The surface that the binder covers is a shallow, mixed patch on the SLAP domain-containing protein from Bacilli. Greasy strand residues lie at its centre, with acidic loop residues on one side and exposed loop backbone on another. The binder is a nanobody, a single antibody domain that makes its contacts through three loops (CDR1, CDR2 and CDR3) and part of its framework. Every structure and every outcome below is computed by a prediction model, and none has been tested by experiment.

The target sequence is: MTQTLQFEAAWDKTIANKDREKIKQEFIRVKENLSKEEKIQFTTLGHAINHKGELLVTVLVHNTSNSDFTFHHDTIQYHANGELIAGHIFTIPRLVIEKETSIPWTFIFPKQQILKKEIPSNGVILINKTSISGGFPSSTTDR

The starting nanobody sequence is: EVQLVESGGGLVQAGGSLRLSCVASGIGARLKLMAWYRQPPGNERDWVATIYAPQKVYADSVKGRFTVSRDNAKNTLYLQMNSLEPEDTATYYCWDTLRKIWGQGTLVTVSS

Co-folded model of the target and the binder:
Amino acid sequence: MTQTLQFEAAWDKTIANKDREKIKQEFIRVKENLSKEEKIQFTTLGHAINHKGELLVTVLVHNTSNSDFTFHHDTIQYHANGELIAGHIFTIPRLVIEKETSIPWTFIFPKQQILKKEIPSNGVILINKTSISGGFPSSTTDR
Amino acid sequence: EVQLVESGGGLVQAGGSLRLSCVASGIGARLKLMAWYRQPPGNERDWVATIYAPQKVYADSVKGRFTVSRDNAKNTLYLQMNSLEPEDTATYYCWDTLRKIWGQGTLVTVSS
């Protein structure tokens, strides 16, 4: 596998060196075990709630395919403890993930899309390519 | 329709090991977001582990002792349980989170 790690330009400018090294170590830890059957895979790095009550979920996004990937009407769900915690439809035209490239990214789930009061730290992100109205509102977001 | 069937449960002494299997069958039975739960006698069903490759996450009570994995060619989910304790005694269930389907369960009894 020839997977590489990149940082989106704004991330690259602002990320603290400690955080950059942590992400790099996590990428090295997981890159050899990425699935060959999935085009897009995720490794959860952490989550937070901002002052607006939005759920921020930071991940490594792994494009393990032979083509560039962009989020377009993709349903992203955050699951923890076997339960759906939040879901939202993302279209992120500025983020192009090159073939065989992993990149850190933060998904921002609007407050009203959060289905549980408590947010466990052991969640996973999944992508579902079902229809546009898979039960969640959509938006275009930088994050 | 997809069906989940667990196996591999049994009686084991504390400190022992077991490997549970959950076989998915039926049209479109590809495993995606899968989990293991357990229900101790007389108690509620508790989450144990979740796998959505490469992501694997575990309840604190089983970290370092249990490993979830899957074999895509066999549509089989596994739970390797090491260093078993009497508190691990429960019926173990396979859960397909996206399809919302439970398996029938397999009983694990850990004697002291």
């Amino acid at each position: 596998m020839t997977q590489t790690l990149q940082f989106e330009a704004a991330w690259d400018k602002t990320i603290a060196n400690k955080d950059r090294e942590k992400i790099k170590q996590e990428f090295i830890r997981v890159k050899e075990n990425l699935s060959k059957e999935e085009k897009i895979q995720f490794t959860t790095l952490g989550h937070a709630i901002n002052h607006k009550g939005e759920l921020l979920v930071t991940v490594l996004v792994h494009n393990t395919s032979n083509s560039d990937f962009t989020f377009h009407h993709d349903t992203i769900q955050y699951h923890a403890n076997g339960e759906l915690i939040a879901g939202h439809i993302f279209t992120i035209p500025r983020l192009v993930i090159e073939k065989e490239t992993s990149i850190p990214w933060t998904f921002i789930f609007p407050k009203q899309q959060i289905l549980k009061k408590e947010i466990p730290s052991n969640g996973v992100i999944l992508i579902n390519k079902t229809s546009i109205s898979g039960g969640f509102p959509s938006s275009t977001t930088d994050r | 329709e997809v069906q989940l069937v667990e196996s591999g449960g049994g009686l084991v002494q504390a400190g022992g090991s077991l490997r549970l299997s959950c076989v998915a069958s039926g049209i479109g039975a590809r495993l995606k977001l899968m989990a293991w739960y357990r229900q101790p006698p007389g108690n509620e069903r508790d989450w144990v582990a979740t796998i959505y490759a490469p992501q694997k996450v575990y309840a604190d009570s089983v970290k370092g002792r249990f490993t979830v994995s899957r074999d895509n060619a066999k549509n089989t989910l596994y739970l390797q349980m090491n260093s078993l304790e009497p508190e691990d005694t429960a019926t173990y269930y396979c859960w397909d989170t996206l399809r919302k389907i439970w398996g029938q369960g397999t009983l694990v009894t850990v004697s002291s």

Both chains are numbered sequentially from their first residue. In the starting model, binder Arg30 in CDR1 forms salt bridges with target Glu37 and Glu38, and binder Leu33 rests against target His79. From CDR2, Tyr52 covers Ile125 and Leu126 of the target, Pro54 sits against Leu34, Gln41 and Phe42, Gln55 hydrogen-bonds to the backbone of Phe42 and Ile125, and Val57 meets Asn122 and Val124. Framework residues Tyr37, Trp47 and Asn72 add contacts at the edges. This is the first parent sequence.

The first step is A53G, in CDR2. It is predicted to bind worse, so the parent sequence stands. Ala53 makes only slight contact with target Gln41, and with Gly53 the model finds no placement it trusts. Glycine may cost more through added loop flexibility than through the small contact it gives up.

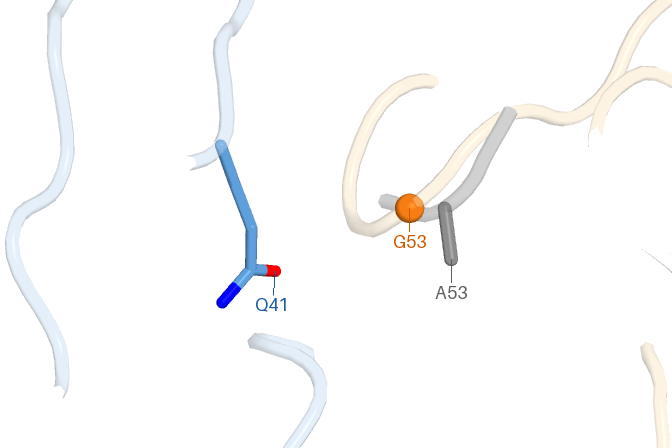
A53G beside target Gln41, with the old side chain in gray, the new one in orange and the target's residues in blue. Only one of the repeated predictions is pictured each time, with dashes for its possible hydrogen bonds; the text goes by what most predictions agree on, which may be fewer bonds.

The next step joins P54S + Y58F, both in CDR2. The pair outperforms the parent sequence in silico and is carried forward. Pro54 touches Leu34, Gln41 and Phe42 of the target; Ser54 keeps Leu34 and hydrogen-bonds to Gln41. Position 58 goes from a glancing contact with Asn122 to a hydrogen bond made by its backbone. Ala53 now reaches Glu38, while Gln55 loses its contacts with Thr43 and Thr44. A small polar side chain plausibly suits Gln41, but the two mutations are not separated.

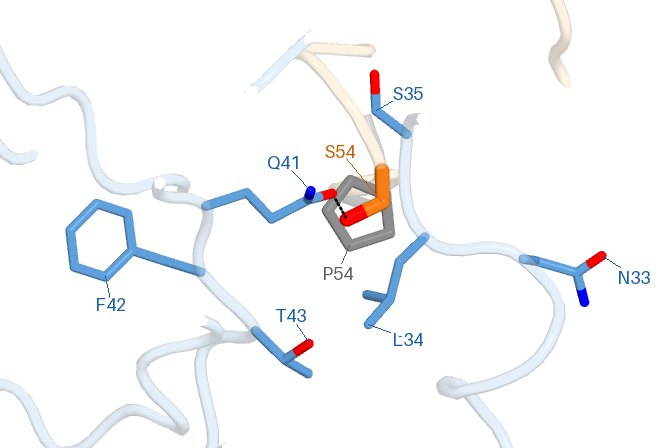
P54S, with target residues Asn33, Leu34, Ser35, Gln41, Phe42 and Thr43.

T97Y follows, in CDR3. It is predicted to bind far worse than the parent sequence and is dropped. Thr97 lies lightly against target His79 and Gly82, and the model cannot place the tyrosine variant with confidence. The much larger ring may simply lack room in this setting.

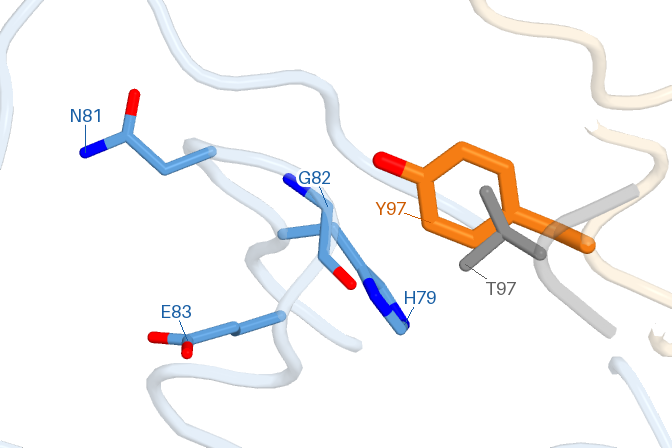
T97Y, with target residues His79, Asn81, Gly82 and Glu83.

The same CDR3 mutation returns with a CDR1 partner, as R30K + T97Y. This too underperforms in silico by a large margin, and the parent sequence is kept. Arg30 grazes target Glu37 and Thr97 grazes His79 and Gly82, but neither replacement has a reliable predicted position. Since T97Y alone does as badly, the step says little about R30K.

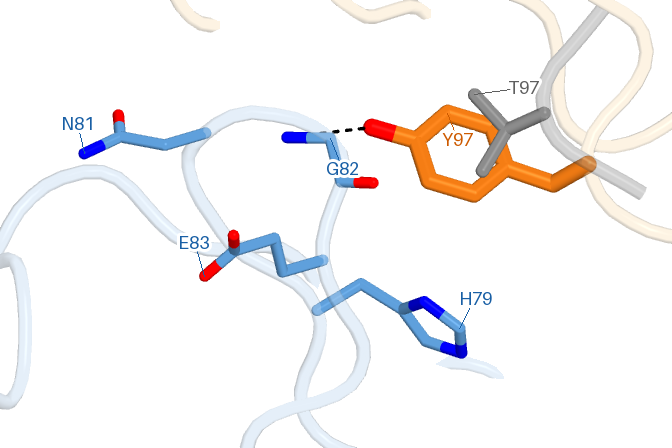
T97Y, from the step that also carries R30K, with target residues His79, Asn81, Gly82 and Glu83.

L33V + L98E then changes CDR1 and CDR3 together. The double mutant is predicted to bind better and becomes the parent sequence. Leu33 touches His79 and Leu126, whereas Val33 keeps only Leu126. At position 98, a light contact with Leu126 gives way to an equally light one with Asn128. Binder Asp60 also gains a hydrogen bond to Asn122. These modest shifts do not clearly explain the gain, nor show which mutation brings it.

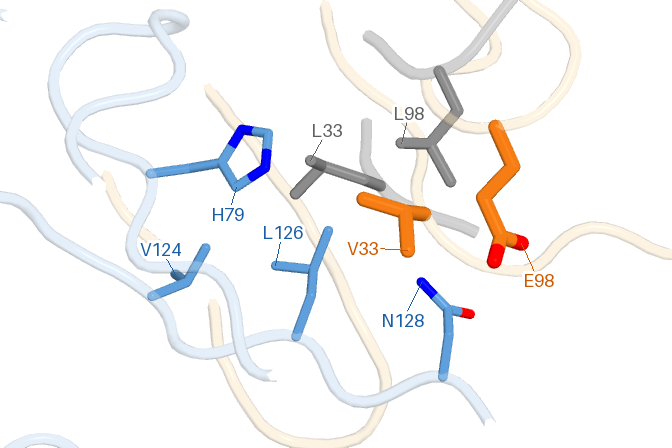
L33V and L98E, with target residues His79, Val124, Leu126 and Asn128.

F58L + T97H is the following pair. It is expected to hurt binding badly, and the parent sequence remains. Phe58 contributes a backbone hydrogen bond to Asn122, and Thr97 a slight contact with His79; the model gives no dependable position for Leu58 or His97. Losing the aromatic ring at 58 may matter, but His97 could equally be at fault.

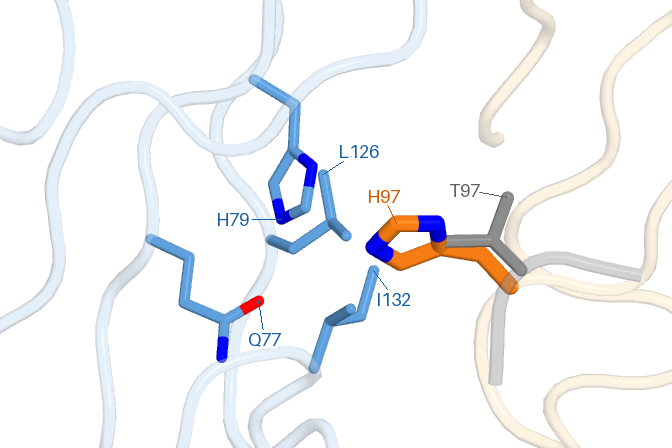
T97H, with target residues Gln77, His79, Leu126 and Ile132.

At K32D, a CDR1 charge is reversed. The variant is predicted to bind far worse and is not kept. Lys32 lies loosely near target Glu38, Ile127 and Asn128, and no trustworthy pose emerges for Asp32. An acid close to Glu38 would be expected to meet repulsion.

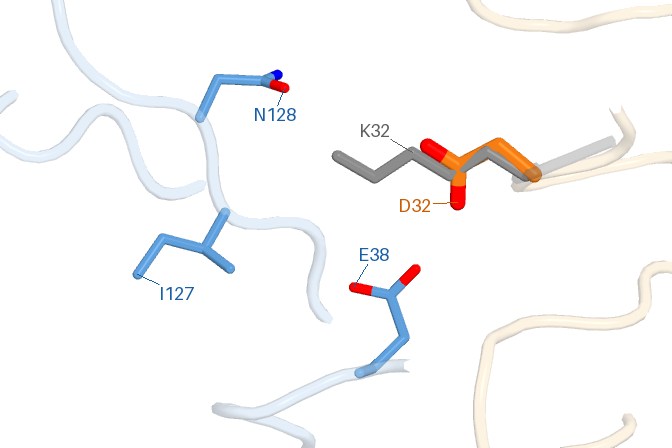
K32D laid onto the earlier design's pose, with target residues Glu38, Ile127 and Asn128.

The next step is a triple, R30K + T97Y + R99K. It underperforms the parent sequence in silico and is set aside. This time the model does place the variant: Tyr97 rests against His79, where Thr97 only brushes it, but Lys30 has no steady contact in place of the Arg30 salt bridge with Glu38. Position 99 has no steady target contact before or after. The lost salt bridge may outweigh the added aromatic contact, though the three effects cannot be separated.

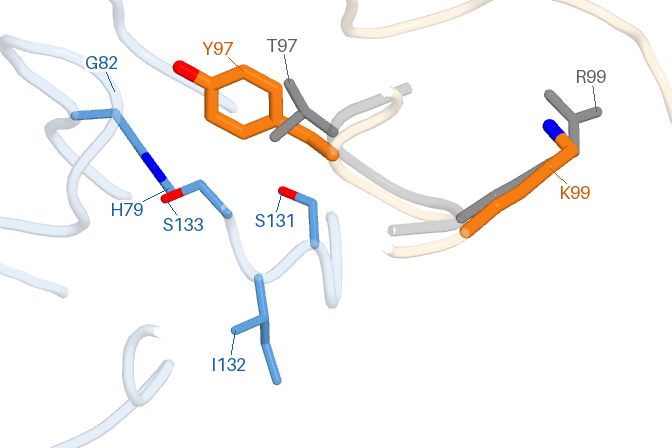
T97Y and R99K, with target residues His79, Gly82, Ser131, Ile132 and Ser133.

V33A + Y52F trims one side chain in CDR1 and one in CDR2. The pair is predicted to bind worse, leaving the parent sequence unchanged. Val33 and Tyr52 both cover Leu126. In the variant the whole pose differs: Ala33 only grazes Gln77 and His79, while Phe52 spreads over Thr75, Gln77, Leu126, Ile127 and Asn128. The smaller alanine may anchor CDR1 less well, but the changed pose blurs any comparison.

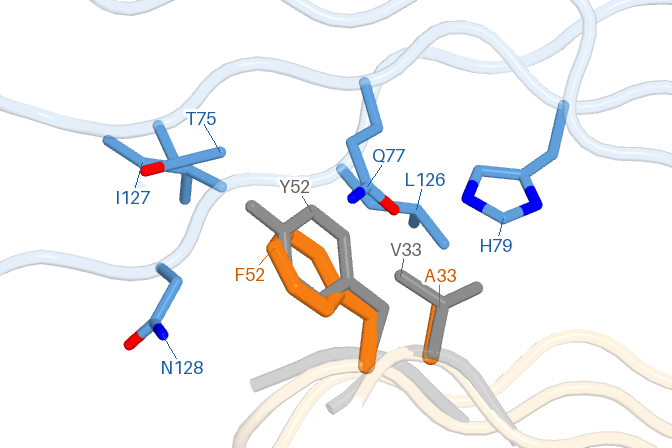
V33A and Y52F, the old binder laid onto the new pose, with target residues Thr75, Gln77, His79, Leu126, Ile127 and Asn128.

Then comes R30N + Q55Y. Together these are expected to hurt greatly, and neither is retained. Arg30 holds a salt bridge with Glu38, while Gln55 lies on Phe42 and Val124 and hydrogen-bonds to the backbone of Ile125. The model offers no firm placement for Asn30 or Tyr55. Asparagine has no charge with which to replace that salt bridge, though bulky Tyr55 may be just as harmful.

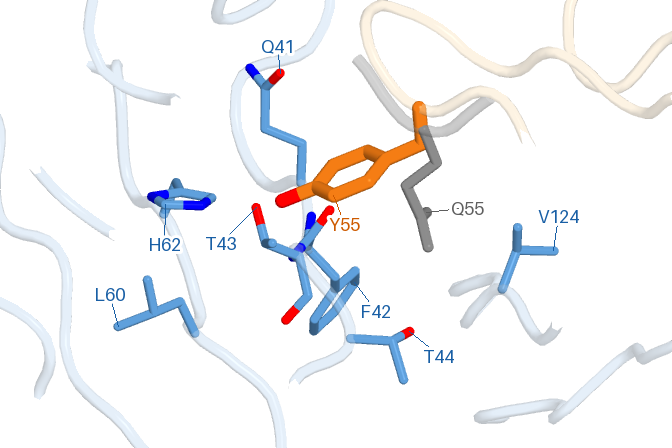
Q55Y laid onto the earlier design's pose, with target residues Gln41, Phe42, Thr43, Thr44, Leu60, His62 and Val124.

A53H + V57Q changes two more CDR2 positions. It is predicted to bind far worse, so the parent sequence carries on. Ala53 sits against Glu38 and Gln41, and Val57 against Asn122 and Val124; the variant has no credible pose. Both replacements are larger and more polar, which may suit these close contacts poorly.

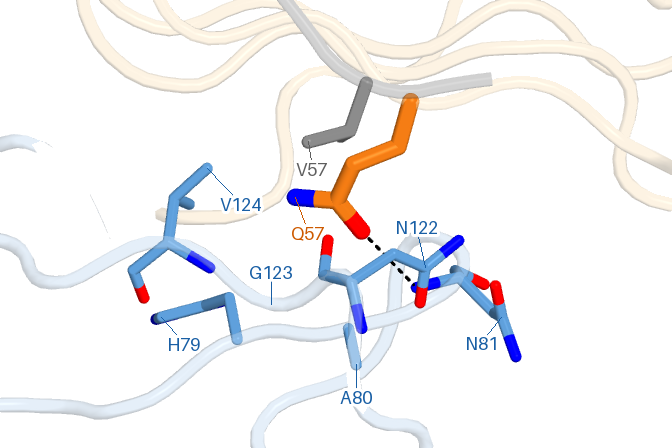
V57Q, with target residues His79, Ala80, Asn81, Asn122, Gly123 and Val124.

V33M is tested alone. It outperforms the parent sequence in silico and replaces it. Val33 touches only Leu126, whereas Met33 covers His79, Val124 and Leu126. Lys32 gains a hydrogen bond to Asn128 and Glu98 a contact with Leu126, while Asp60 and Lys63 lose their hydrogen bonds to Asn122. The longer hydrophobic side chain probably helps by covering more of the greasy strand surface.

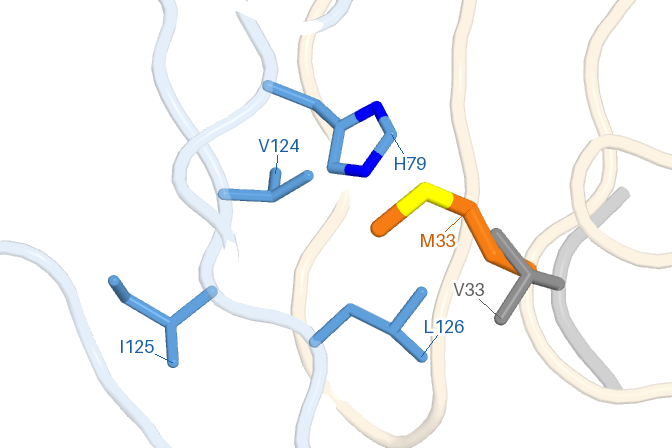
V33M, with target residues His79, Val124, Ile125 and Leu126.

V57L, also a single mutation, is predicted to bind far worse and is rejected. Val57 fits against Asn122 and Val124, and the model cannot settle Leu57 there. Leucine is just as greasy but larger, which suggests that space is the limit.

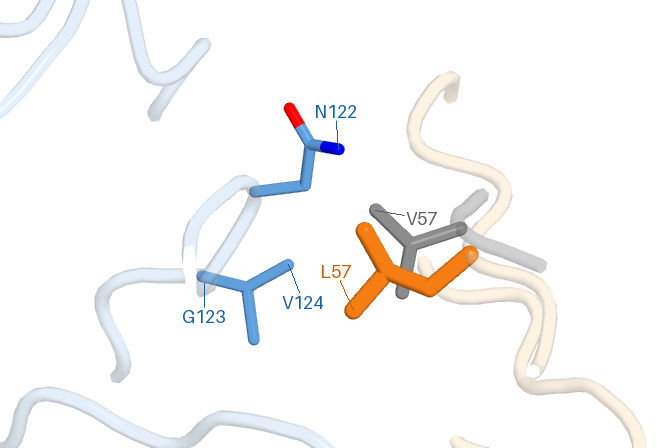
V57L, with target residues Asn122, Gly123 and Val124.

The triple M33L + A53P + E98L spans all three loops. It underperforms by a large margin in silico, and the parent sequence holds. Met33 covers His79, Val124 and Leu126, Ala53 touches Glu38, and Glu98 touches Leu126; none of the replacements is placed with confidence. Proline may force the CDR2 loop into a poorer shape, but the contacts cannot assign the loss.

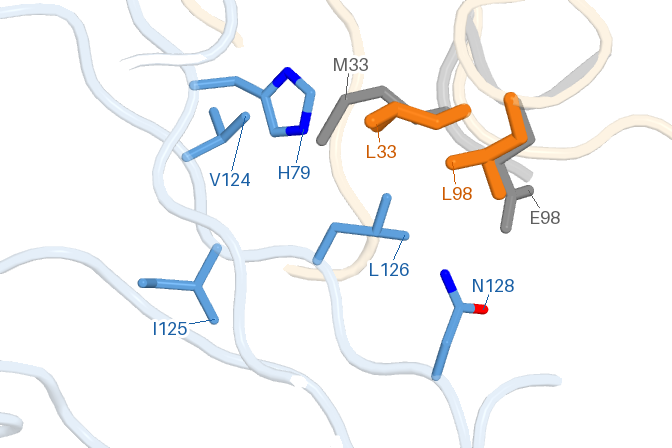
M33L and E98L laid onto the earlier design's pose, with target residues His79, Val124, Ile125, Leu126 and Asn128.

Y52W + V57L comes next and is expected to hurt severely; it is discarded. Tyr52 lies over Ile125 and Leu126, and Val57 over Asn122 and Val124, but the variant yields no reliable pose. V57L alone is already predicted to do this badly, so the effect of Trp52 stays unknown.

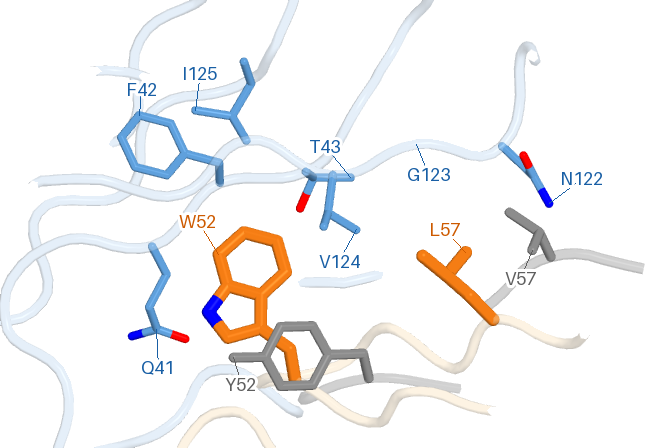
Y52W and V57L, with target residues Gln41, Phe42, Thr43, Asn122, Gly123, Val124 and Ile125.

In Y52F + V57H + T97H, three contact positions change at once. The variant is predicted to bind far worse, and the parent sequence is unaltered. The contacts of Tyr52 and Val57 are as before, Thr97 only skims His79, and no replacement finds a dependable position. His57 is bulkier and more polar than valine, a likely but unproven cause.

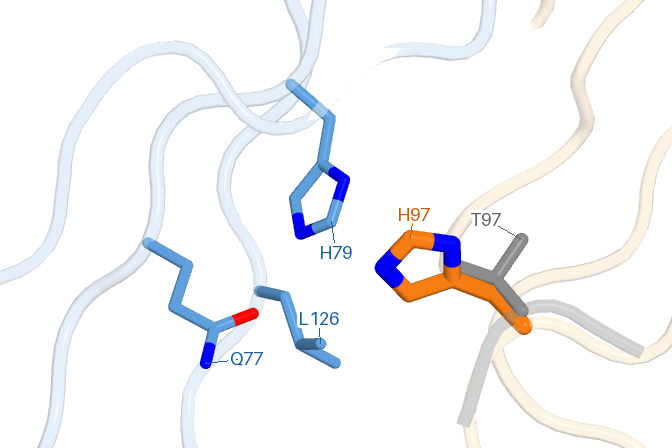
T97H laid onto the earlier design's pose, with target residues Gln77, His79 and Leu126.

K32D + M33V + T97Y revisits three positions together. The triple is predicted to bind better and becomes the parent sequence. Asp32 gives up the Lys32 hydrogen bond to Asn128 and sits near like-charged Glu38, but forms a salt bridge with target Lys129. Val33 covers Leu126 and Ile132, and Tyr97 covers His79 and Ile132. Elsewhere, Trp47 gains Asn122, Thr50 gains Val124 and Tyr52 gains Lys129, while Glu98 loses Leu126. This design differs from the failed K32D variant only in having Tyr97, so the tyrosine appears to make Asp32 workable, perhaps through its added aromatic contact.

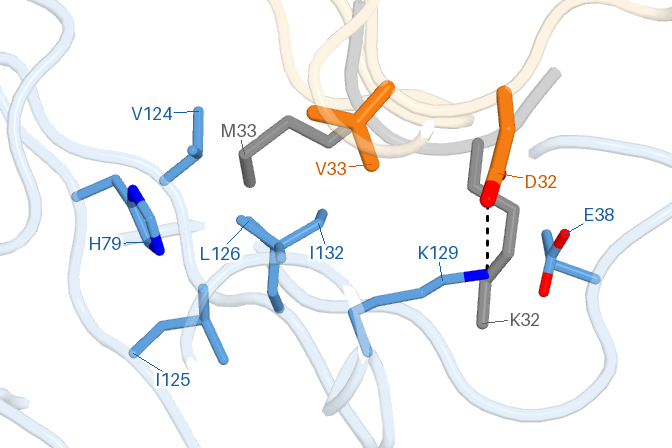
K32D and M33V, with target residues Glu38, His79, Val124, Ile125, Leu126, Lys129 and Ile132.

D32E keeps the charge and lengthens the side chain. It is predicted to bind worse and is not adopted. Glu32 retains the salt bridge with Lys129, Arg30 gains one with Glu38, and both Val33 and Glu98 touch Lys129. In exchange, Val33 loses Ile132 and Thr50 loses Val124. The longer acid may disturb the greasy contacts nearby, although the gains make this reading uncertain.

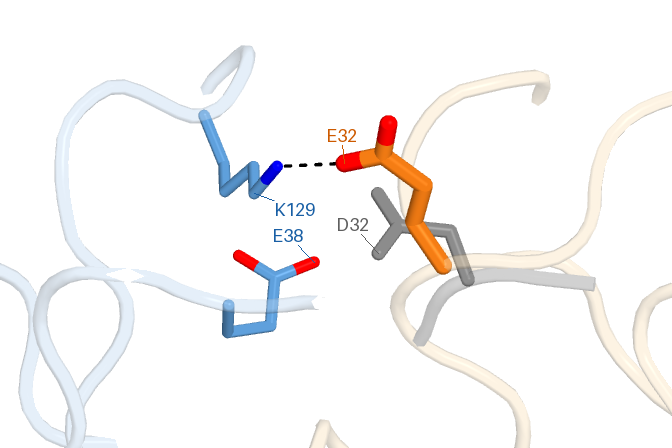
D32E, with target residues Glu38 and Lys129.

The best design is therefore the product of K32D + M33V + T97Y, predicted to bind far better than the starting nanobody. It differs from the start by K32D, L33V, P54S, Y58F, T97Y and L98E.

The final nanobody sequence is: EVQLVESGGGLVQAGGSLRLSCVASGIGARLDVMAWYRQPPGNERDWVATIYASQKVFADSVKGRFTVSRDNAKNTLYLQMNSLEPEDTATYYCWDYERKIWGQGTLVTVSS

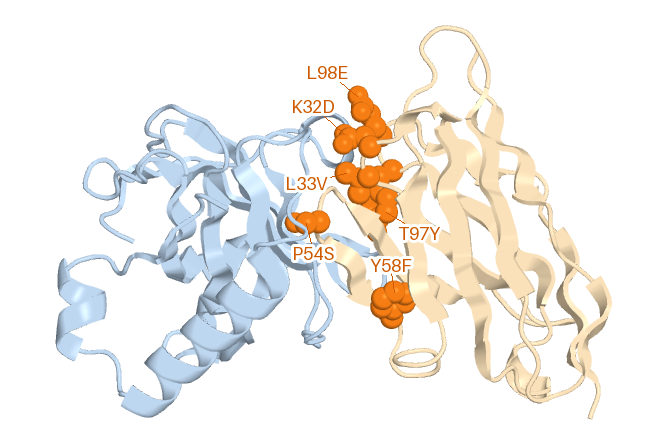
The whole final complex, with the target in pale blue, the binder in pale orange and the side chains that differ from the start as orange spheres.

Taken together, the predictions favor a binder that lays compact, greasy side chains over the target's strands and puts polar or charged ones at the rim. CDR2 carries much of the interface. Position 57 wants valine: leucine alone is predicted to be far worse, and glutamine and histidine fail in combinations. Position 53 favors alanine, since glycine alone is worse and histidine and proline appear only in failed combinations. Serine at 54, against Leu34 and Gln41, and phenylalanine at 58 arrive together, so their shares are unknown. Tyr52 and Gln55 are best left alone, although their replacements are never tested singly.

In CDR1, position 33 needs a hydrophobic side chain whose best size depends on its neighbors: methionine beats valine in one setting, yet valine belongs to the best design. Aspartate at 32 can pair with Lys129, but is predicted to work only alongside Tyr97; glutamate is worse. Replacing Arg30 never helps, though always in company. In CDR3, Tyr97 covers His79 and Ile132 in the best design but fails in an earlier background, so it should be judged together with position 32. Glu98 and Lys100 hydrogen-bond to the loop and helix around Ser131, while Tyr37, Trp47 and Asn72 support the edges from the framework. What to avoid, above all, is extra bulk at position 57, and an acid near Glu38 without the partners that make it tolerable.